# A helical minibinder against a sensor histidine kinase

The surface this binder covers is mostly helical: a strip of nonpolar side chains, bordered by loops and a few charged and polar groups. It belongs to a sensor histidine kinase from *Melissococcus plutonius*, and the sequence shown may be just one domain of that protein.

Target: MLNKANKLNVMINELFEMTRFDHYQITLSKQPINLSVMVHQLFYEFKPVLKEGQSFSLDIQKDLVIVSDLTLMERILDNIVKNAINYGLPNSNISFHLEKNRENKIILAISNTCLPINHEQLQHVFEPFYRIDESRSSHDGGTGLGLYITKNFVEKLGGSITFQYEDNRANVQILFPQ

The starting binder has 71 residues and meets the target with two helices and the loop between them.

Starting binder: SKRRRRARRKIEKAFQELQKDVEEELEEVPKNPPEDEKEREKALDKFDKDVEKEALKFLKLLERIRRELNQ

Predicted structure:
């Protein structure tokens, strides 16, 4: 019961957060963001909470600047890194890629080694409350809202998000236009 | 704007109703839980599903309000 109440509180706070950003839909607080610096700082902050033997490999284009909402961007990045760590296997590498392509679009991708994900599961990963491994996710405190919220925030910033699985690796890719 | 303030009030009321419904679901958890482990697991699973059902109603309302504001 106590664990159920705590998980419920986390879920309610996540839903409340979504209502707050809906109030600010037209009033995004856009500013220049050095995304490269932000990502490096974020990974530094997450290093202490890696699982045993997990490591980061970062391939980050230098001094990549985007004009966007700082708060939403921080929440997006925070969510995808947490997801990669939580679903990532121990003794495995988490890789992160950040670049601006020839079309002047920003590509951001994170990959982790994980348990097998079949095609039917991939169809549902962005649905609210969906968990790839239902028994594991229920017991480790996950609400199943993380990717749903992340997709909502990414789309609010004008971007798109995809989830792919191949060769024991999950890959979350986010594309921001300019 | 007048439309945004109306939408905000709708969202706030819906969120308060969600909190109330979830609290009622928590209070409805059996006072005398089944002694059988499988029956206890079913009851907890039902609680989780009922809470998620209420949250999905709320999320659908948010999506509807968002679409109306963009028209």
């Amino acid at each position: 019961m106590l664990n159920k109440a705590n998980k419920l509180n986390v879920m309610i706070n996540e839903l409340f957060e979504m209502t707050r950003f809906d109030h600010y839909q037209i009033t995004l607080s856009k500013q220049p963001i050095n995304l490269s610096v932000m990502v490096h700082q974020l990974f530094y902050e997450f290093k202490p909470v890696l699982k045993e033997g997990q490591s980061f490999s970062l391939d980050i284009q230098k001094d990549l600047v985007i004009v966007s909402d700082l708060t939403l961007m921080e929440r997006i990045l925070d969510n995808i890194v947490k997801n990669a760590i939580n679903y990532g296997l121990p003794n495995s590498n988490i890789s992160f890629h950040l670049e601006k392509n020839r079309e002047n679009k920003i590509i951001l991708a994170i990959s982790n080694t994980c348990l097998p994900i079949n095609h039917e599961q991939l169809q549902h990963v962005f649905e609210p409350f969906y968990r790839i491994d239902e028994s594991r996710s229920s017991h480790d405190g996950g609400t199943g809202l993380g990717l749903y919220i992340t997709k909502n925030f990414v789309e609010k910033l004008g971007g798109s998000i995809t989830f792919q699985y191949e060769d024991n690796r999950a890959n979350v890719q986010i594309l921001f236009p300019q | 704007s007048k439309r945004r303030r109306r939408a905000r009030r709708k969202i706030e009321k819906a969120f308060q109703e969600l909190q109330k419904d979830v609290e009622e679901e928590l209070e409805e958890v059996p006072k005398n839980p089944p002694e059988d482990e499988k029956e206890r697991e079913k009851a907890l699973d039902k609680f989780d599903k009922d809470v998620e059902k209420e949250a999905l109603k709320f999320l659908k309302l948010l999506e509807r309000i968002r679409r109306e504001l963009n028209q």

Binder helix 1 lies along target L8, L15, F16 and T19, while helix 2 runs from target K4 past P128 and F129 to D22. Nothing here is measured in a lab: all structures and outcomes are computed predictions. Each variant mutates the running best, the best binder so far, and is compared with it.

## R8K

Binder R8, in helix 1, rests against target H23. In silico, R8K should not alter affinity for the target. The lysine leans on target Q25 instead, and one long, positive side chain seems to serve as well as another. The starting binder remains the running best.

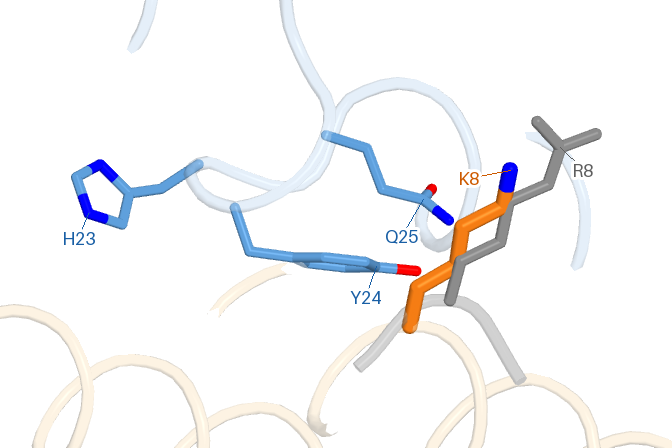
R8K near target H23, Y24 and Q25, with the old side chain gray, the new one orange and target residues blue. Only one of the repeated predictions is pictured each time, with dashes for its possible hydrogen bonds; a bond that most other predictions lack is treated as absent in the text.

## I11T/L44S

Binder I11 in helix 1 touches target T19, and binder L44 in helix 2 touches target K4. As for I11T/L44S, the binder is predicted to end up binding better. The threonine keeps target T19 and adds Y24, while the serine hydrogen-bonds to target K4. Small hydroxyl groups may suit these polar neighbors, but neither mutation can be credited alone. Both are carried forward.

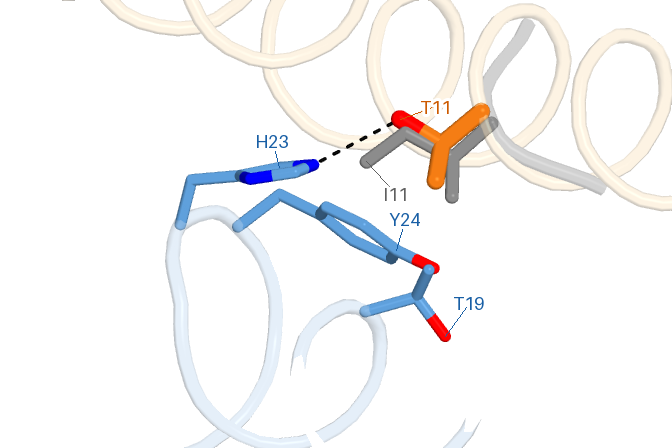
I11T with target T19, H23 and Y24.

## L62R

Binder L62, in helix 2, sits against target T19. What is modeled here is L62R, and it appears to enhance binding. The arginine lies along target M18, forms a salt bridge with D22 and hydrogen-bonds to Y148 and N152. It probably suits the spot because its stem is nonpolar while its charged tip reaches partners that leucine cannot satisfy. L62R joins the running best.

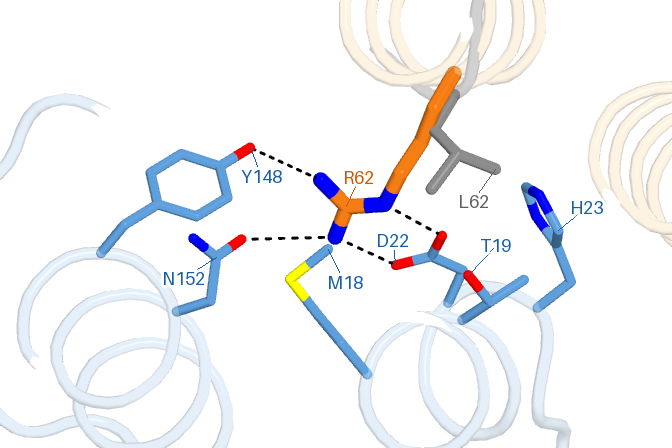
L62R among target M18, T19, D22, H23, Y148 and N152.

## F15Y

Binder F15, in helix 1, nestles among target I12, L15 and F16. F15Y, when placed in the running best, shifts predicted binding sharply for the worse. The tyrosine retains target I12 and F16 but loses L15. A likely explanation is that this nonpolar patch has neither room nor a partner for the added hydroxyl. Phenylalanine stays.

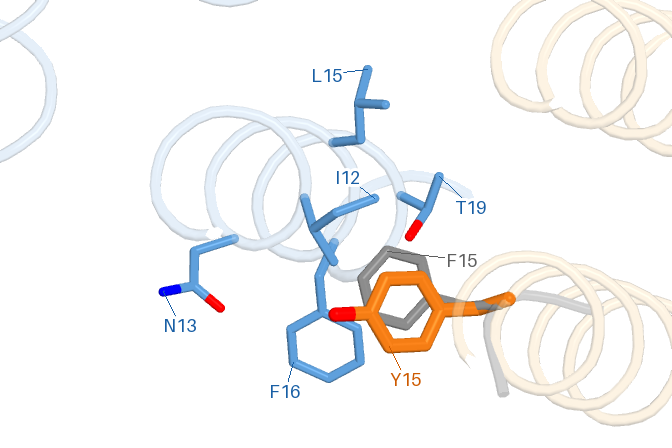
F15Y with target I12, N13, L15, F16 and T19.

## E52Q

Binder E52, in helix 2, lies against target F129. The binder with E52Q is a comparable hit to the running best in the prediction. Glutamine touches the same ring, presumably because it has nearly the shape of glutamate. The mutation is not kept.

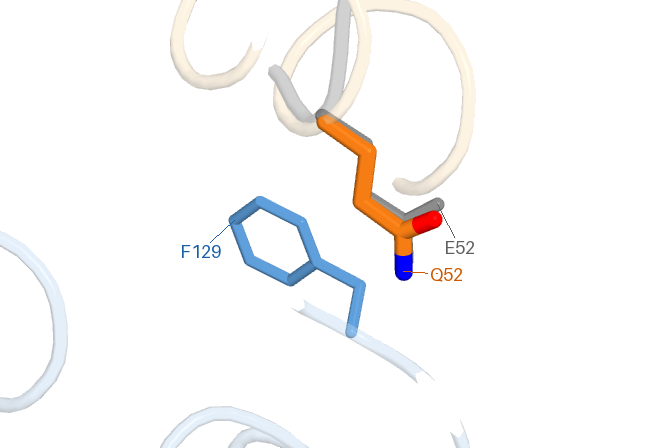
E52Q beside target F129.

## R4Q

Binder R4, near the start of helix 1, only grazes target H23 and Q25. With R4Q, the modeled binder appears to bind just as tightly. The glutamine meets target Y24, while binder T11 loses a hydrogen bond to target H23. These shifts at the rim seem to matter little, and R4 stays.

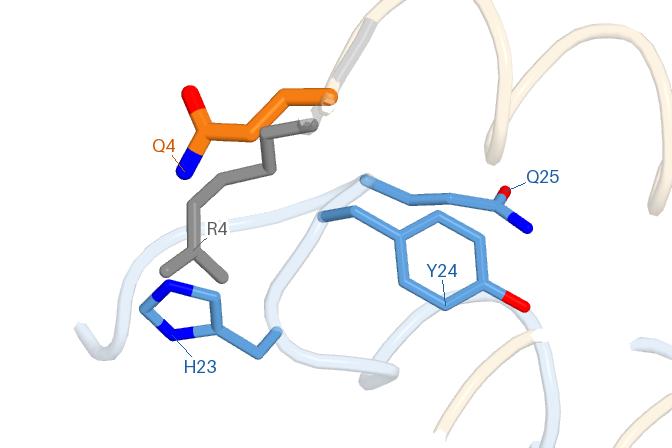
R4Q near target H23, Y24 and Q25.

## T11I/R66L

Binder T11 hydrogen-bonds to target H23, which binder R66, late in helix 2, also touches. In silico, T11I/R66L should leave affinity unchanged. The restored isoleucine contacts target T19, the leucine contacts target D22, and binder E63 gains a hydrogen bond to target Y148. Neither old side chain looks indispensable, although opposing effects could cancel. The pair is set aside.

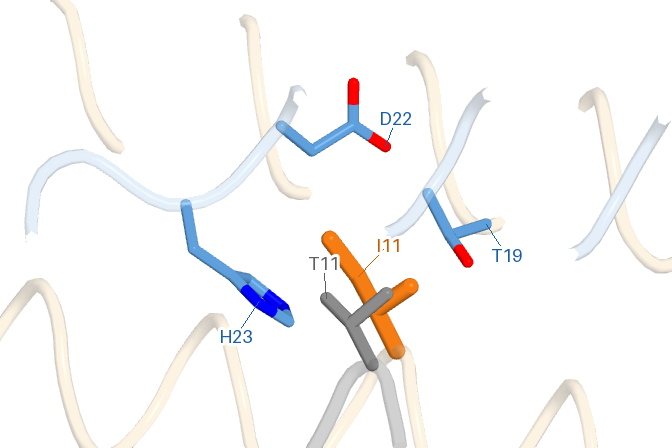
T11I with target T19, D22 and H23.

## R66Y

Binder R66, in contact with target H23, now changes alone. As for R66Y, the binder is expected to bind worse. The tyrosine settles against target D22, and hydrogen bonds disappear between binder R62 and target Y148 and between binder T11 and target H23. Since leucine is tolerated here alongside T11I, the bulky ring may be more disruptive than the loss of charge. R66 is retained.

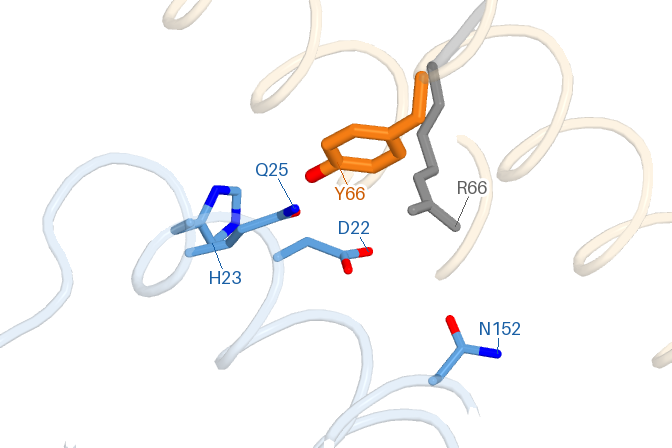
R66Y near target D22, H23, Q25 and N152.

## V29Y

Binder V29, in the loop between the helices, touches target M1. The change modeled is V29Y, and it appears to enhance binding. The tyrosine spans target M1 and K4, while binder V22 gains contact with target I12 and binder L26 with target K4. The broad ring plausibly covers these long side chains better than valine and helps seat helix 1. V29Y is carried forward.

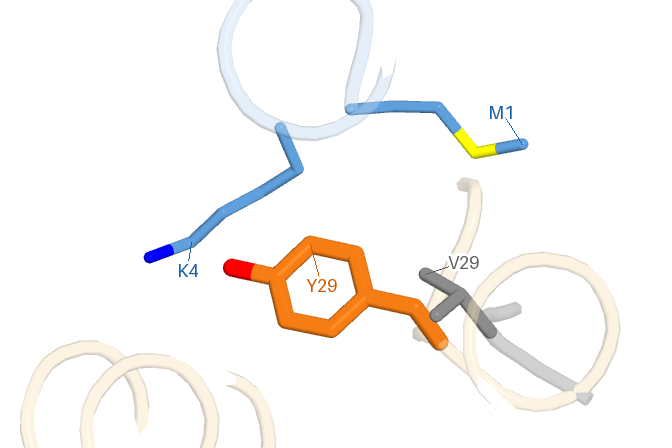
V29Y with target M1 and K4.

## E52Q in the Y29 background

In the current running best, binder E52 both touches target F129 and forms a salt bridge with target R131. E52Q, placed in this background, leaves predicted binding where it was. Glutamine keeps the ring contact and gives up the salt bridge, suggesting that this charge pair contributes little. The running best is unchanged.

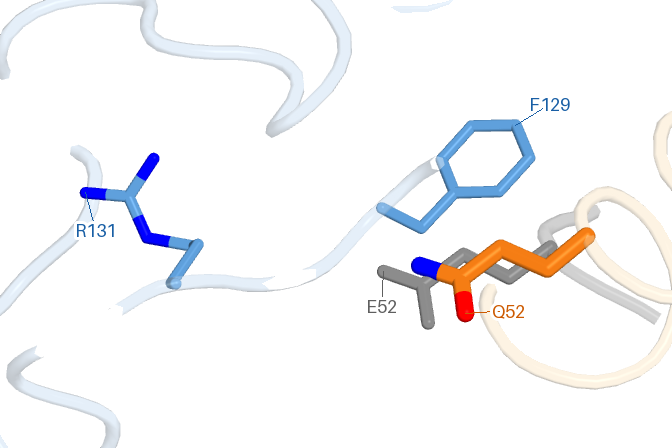
E52Q with target F129 and R131.

## R4E

Binder R4 now just brushes target H23. The binder with R4E is computed to be a comparable hit to the running best. The glutamate finds no lasting partner on the target, so the position is probably too peripheral for even a charge reversal to matter. It is not adopted.

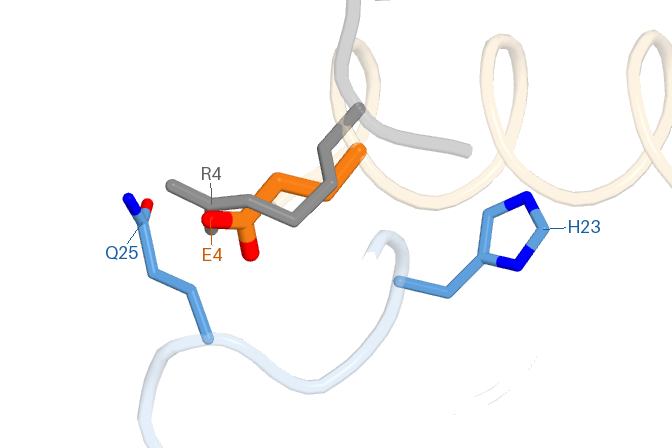
R4E near target H23 and Q25.

## F47D/E52F

In helix 2, binder F47 lies against target K4, and binder E52 engages target F129 and R131. With F47D/E52F, the binder is predicted to bind far less tightly. No reliable bound arrangement emerges, so new contacts cannot explain the result. Aspartate may undermine the helix or its packing, or phenylalanine may crowd target F129, but the two effects cannot be separated. Both mutations are dropped.

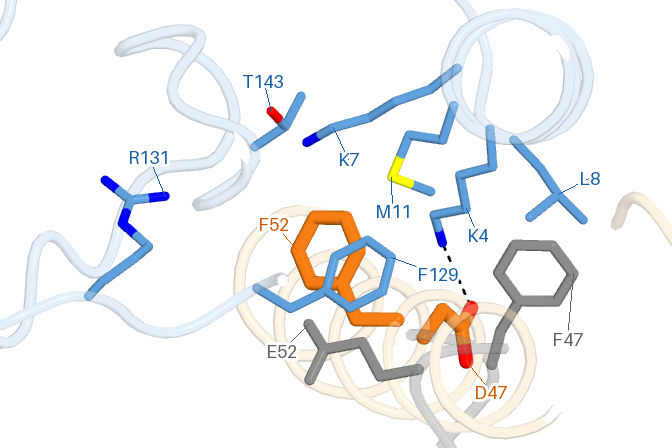
F47D and E52F with target K4, K7, L8, M11, F129, R131 and T143.

## R8M

Binder R8 currently rests on target Y24. In silico, R8M should make no real difference to affinity. Methionine spreads across target H23, Y24 and Q25, yet the wider contact brings no evident benefit, perhaps because this loop is exposed to solvent. R8 stays.

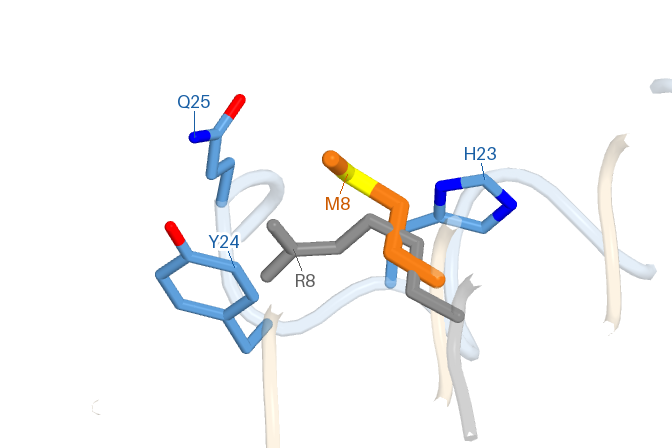
R8M with target H23, Y24 and Q25.

## R4L/R8T

Binder R4 skims target H23, and binder R8 leans on target Y24. As for R4L/R8T, the modeled binder binds about as well as before. Leucine now touches target Y24 and threonine touches target H23. Together with the single mutations, this suggests that the start of helix 1 accepts varied chemistry. Neither change is kept.

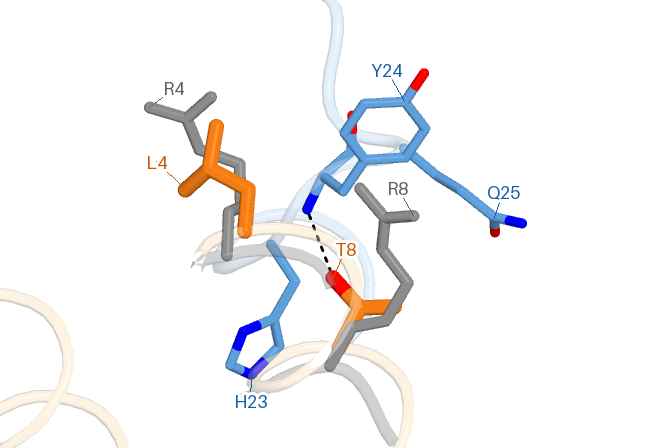
R4L and R8T near target H23, Y24 and Q25.

## V22L

Binder V22, in helix 1, contacts target L8 and I12. The mutation modeled is V22L, and it appears to leave binding unaffected. Leucine touches the same residues, while binder L18 loses contact with target I12. The larger side chain may simply take over its neighbor's share of the surface. Valine remains.

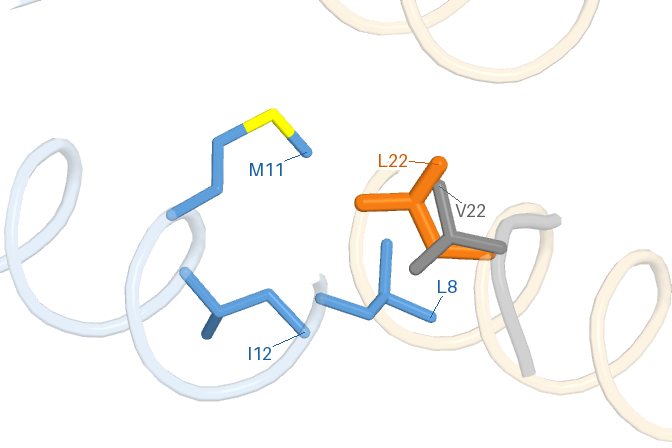
V22L with target L8, M11 and I12.

## F58L

Binder F58, in helix 2, presses against target T19. F58L, when placed in the running best, shifts predicted binding very unfavorably. Leucine contacts target L15 instead. Binder V22 also parts from target I12, and binder R66 loses a salt bridge with target D22. These scattered changes suggest that the ring helps set how both helices lie on the target. F58 stays.

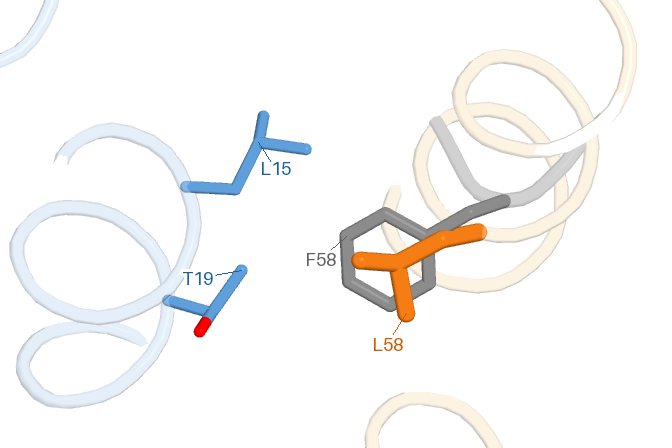
F58L with target L15 and T19.

## F15P

Binder F15 again starts among target I12, L15 and F16. The binder with F15P is predicted to be a much weaker hit than the running best. Proline retains only target F16, and the salt bridge from binder E52 to target R131 is lost as well. Proline probably underfills the patch and distorts the helix, since it cannot donate a backbone hydrogen bond. Like tyrosine, it loses target L15 and is discarded.

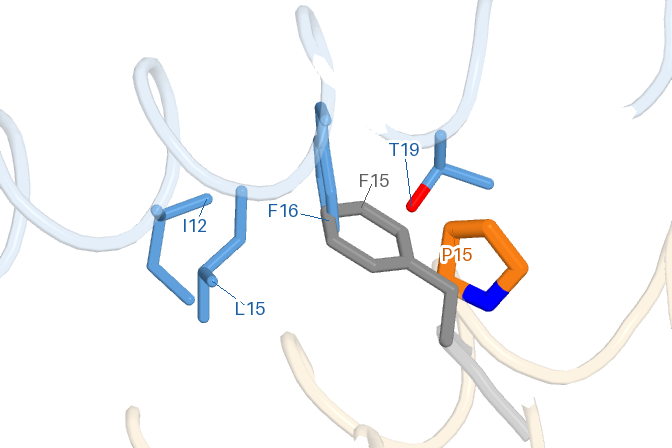
F15P with target I12, L15, F16 and T19.

## L56Y

Binder L56, in helix 2, covers target P128 and F129. With L56Y, the binder appears in the model to bind just as tightly. Tyrosine keeps both contacts and hydrogen-bonds to the backbone of target P128, while binder E52 loses its salt bridge with target R131. The new bond may do little more than replace bonds to water. L56 is retained.

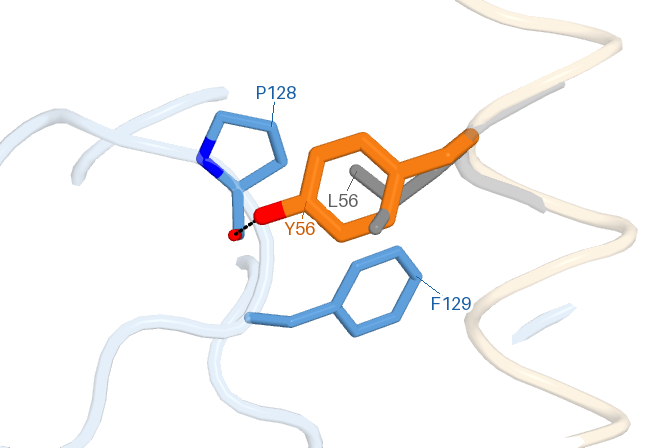
L56Y with target P128 and F129.

## The final design

The best design overall carries I11T/V29Y/L44S/L62R. Its modeled interface is confident, and it is predicted to bind far better than the starting binder.

Final binder: SKRRRRARRKTEKAFQELQKDVEEELEEYPKNPPEDEKEREKASDKFDKDVEKEALKFLKLRERIRRELNQ

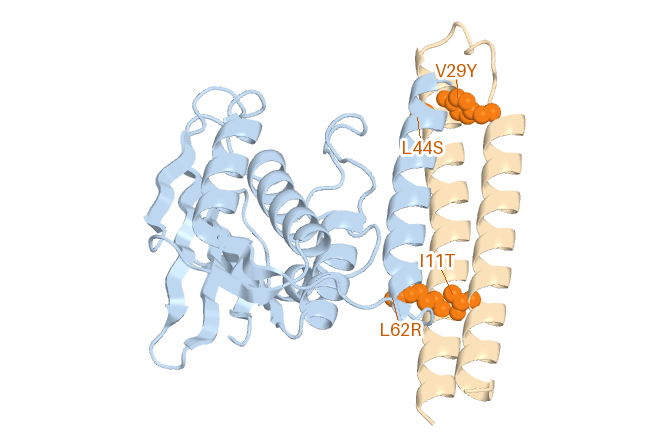
The whole final complex, with the target pale blue, the binder pale orange and side chains that differ from the start as orange spheres.

## What this target wants

The predictions favor a nonpolar center, with binder F15 against target I12, L15 and F16 and binder F58 against target T19. Phenylalanine beats every replacement tried at either position. Around them, binder V22 or L22 covers target L8 and I12, and binder L56 or Y56 covers target P128 and F129.

At one end of the interface, the models favor arginine at binder position 62, reaching target D22 and N152. At the other, they favor tyrosine at binder position 29, over target M1 and K4. Small hydroxyl side chains at binder positions 11 and 44, facing target H23 and K4, are supported only as a pair. Binder positions 4 and 8 are permissive, and position 52 accepts glutamine as readily as glutamate.

The binder changes that the predictions argue against are tyrosine or proline at 15, leucine at 58, tyrosine at 66 and the combination F47D/E52F.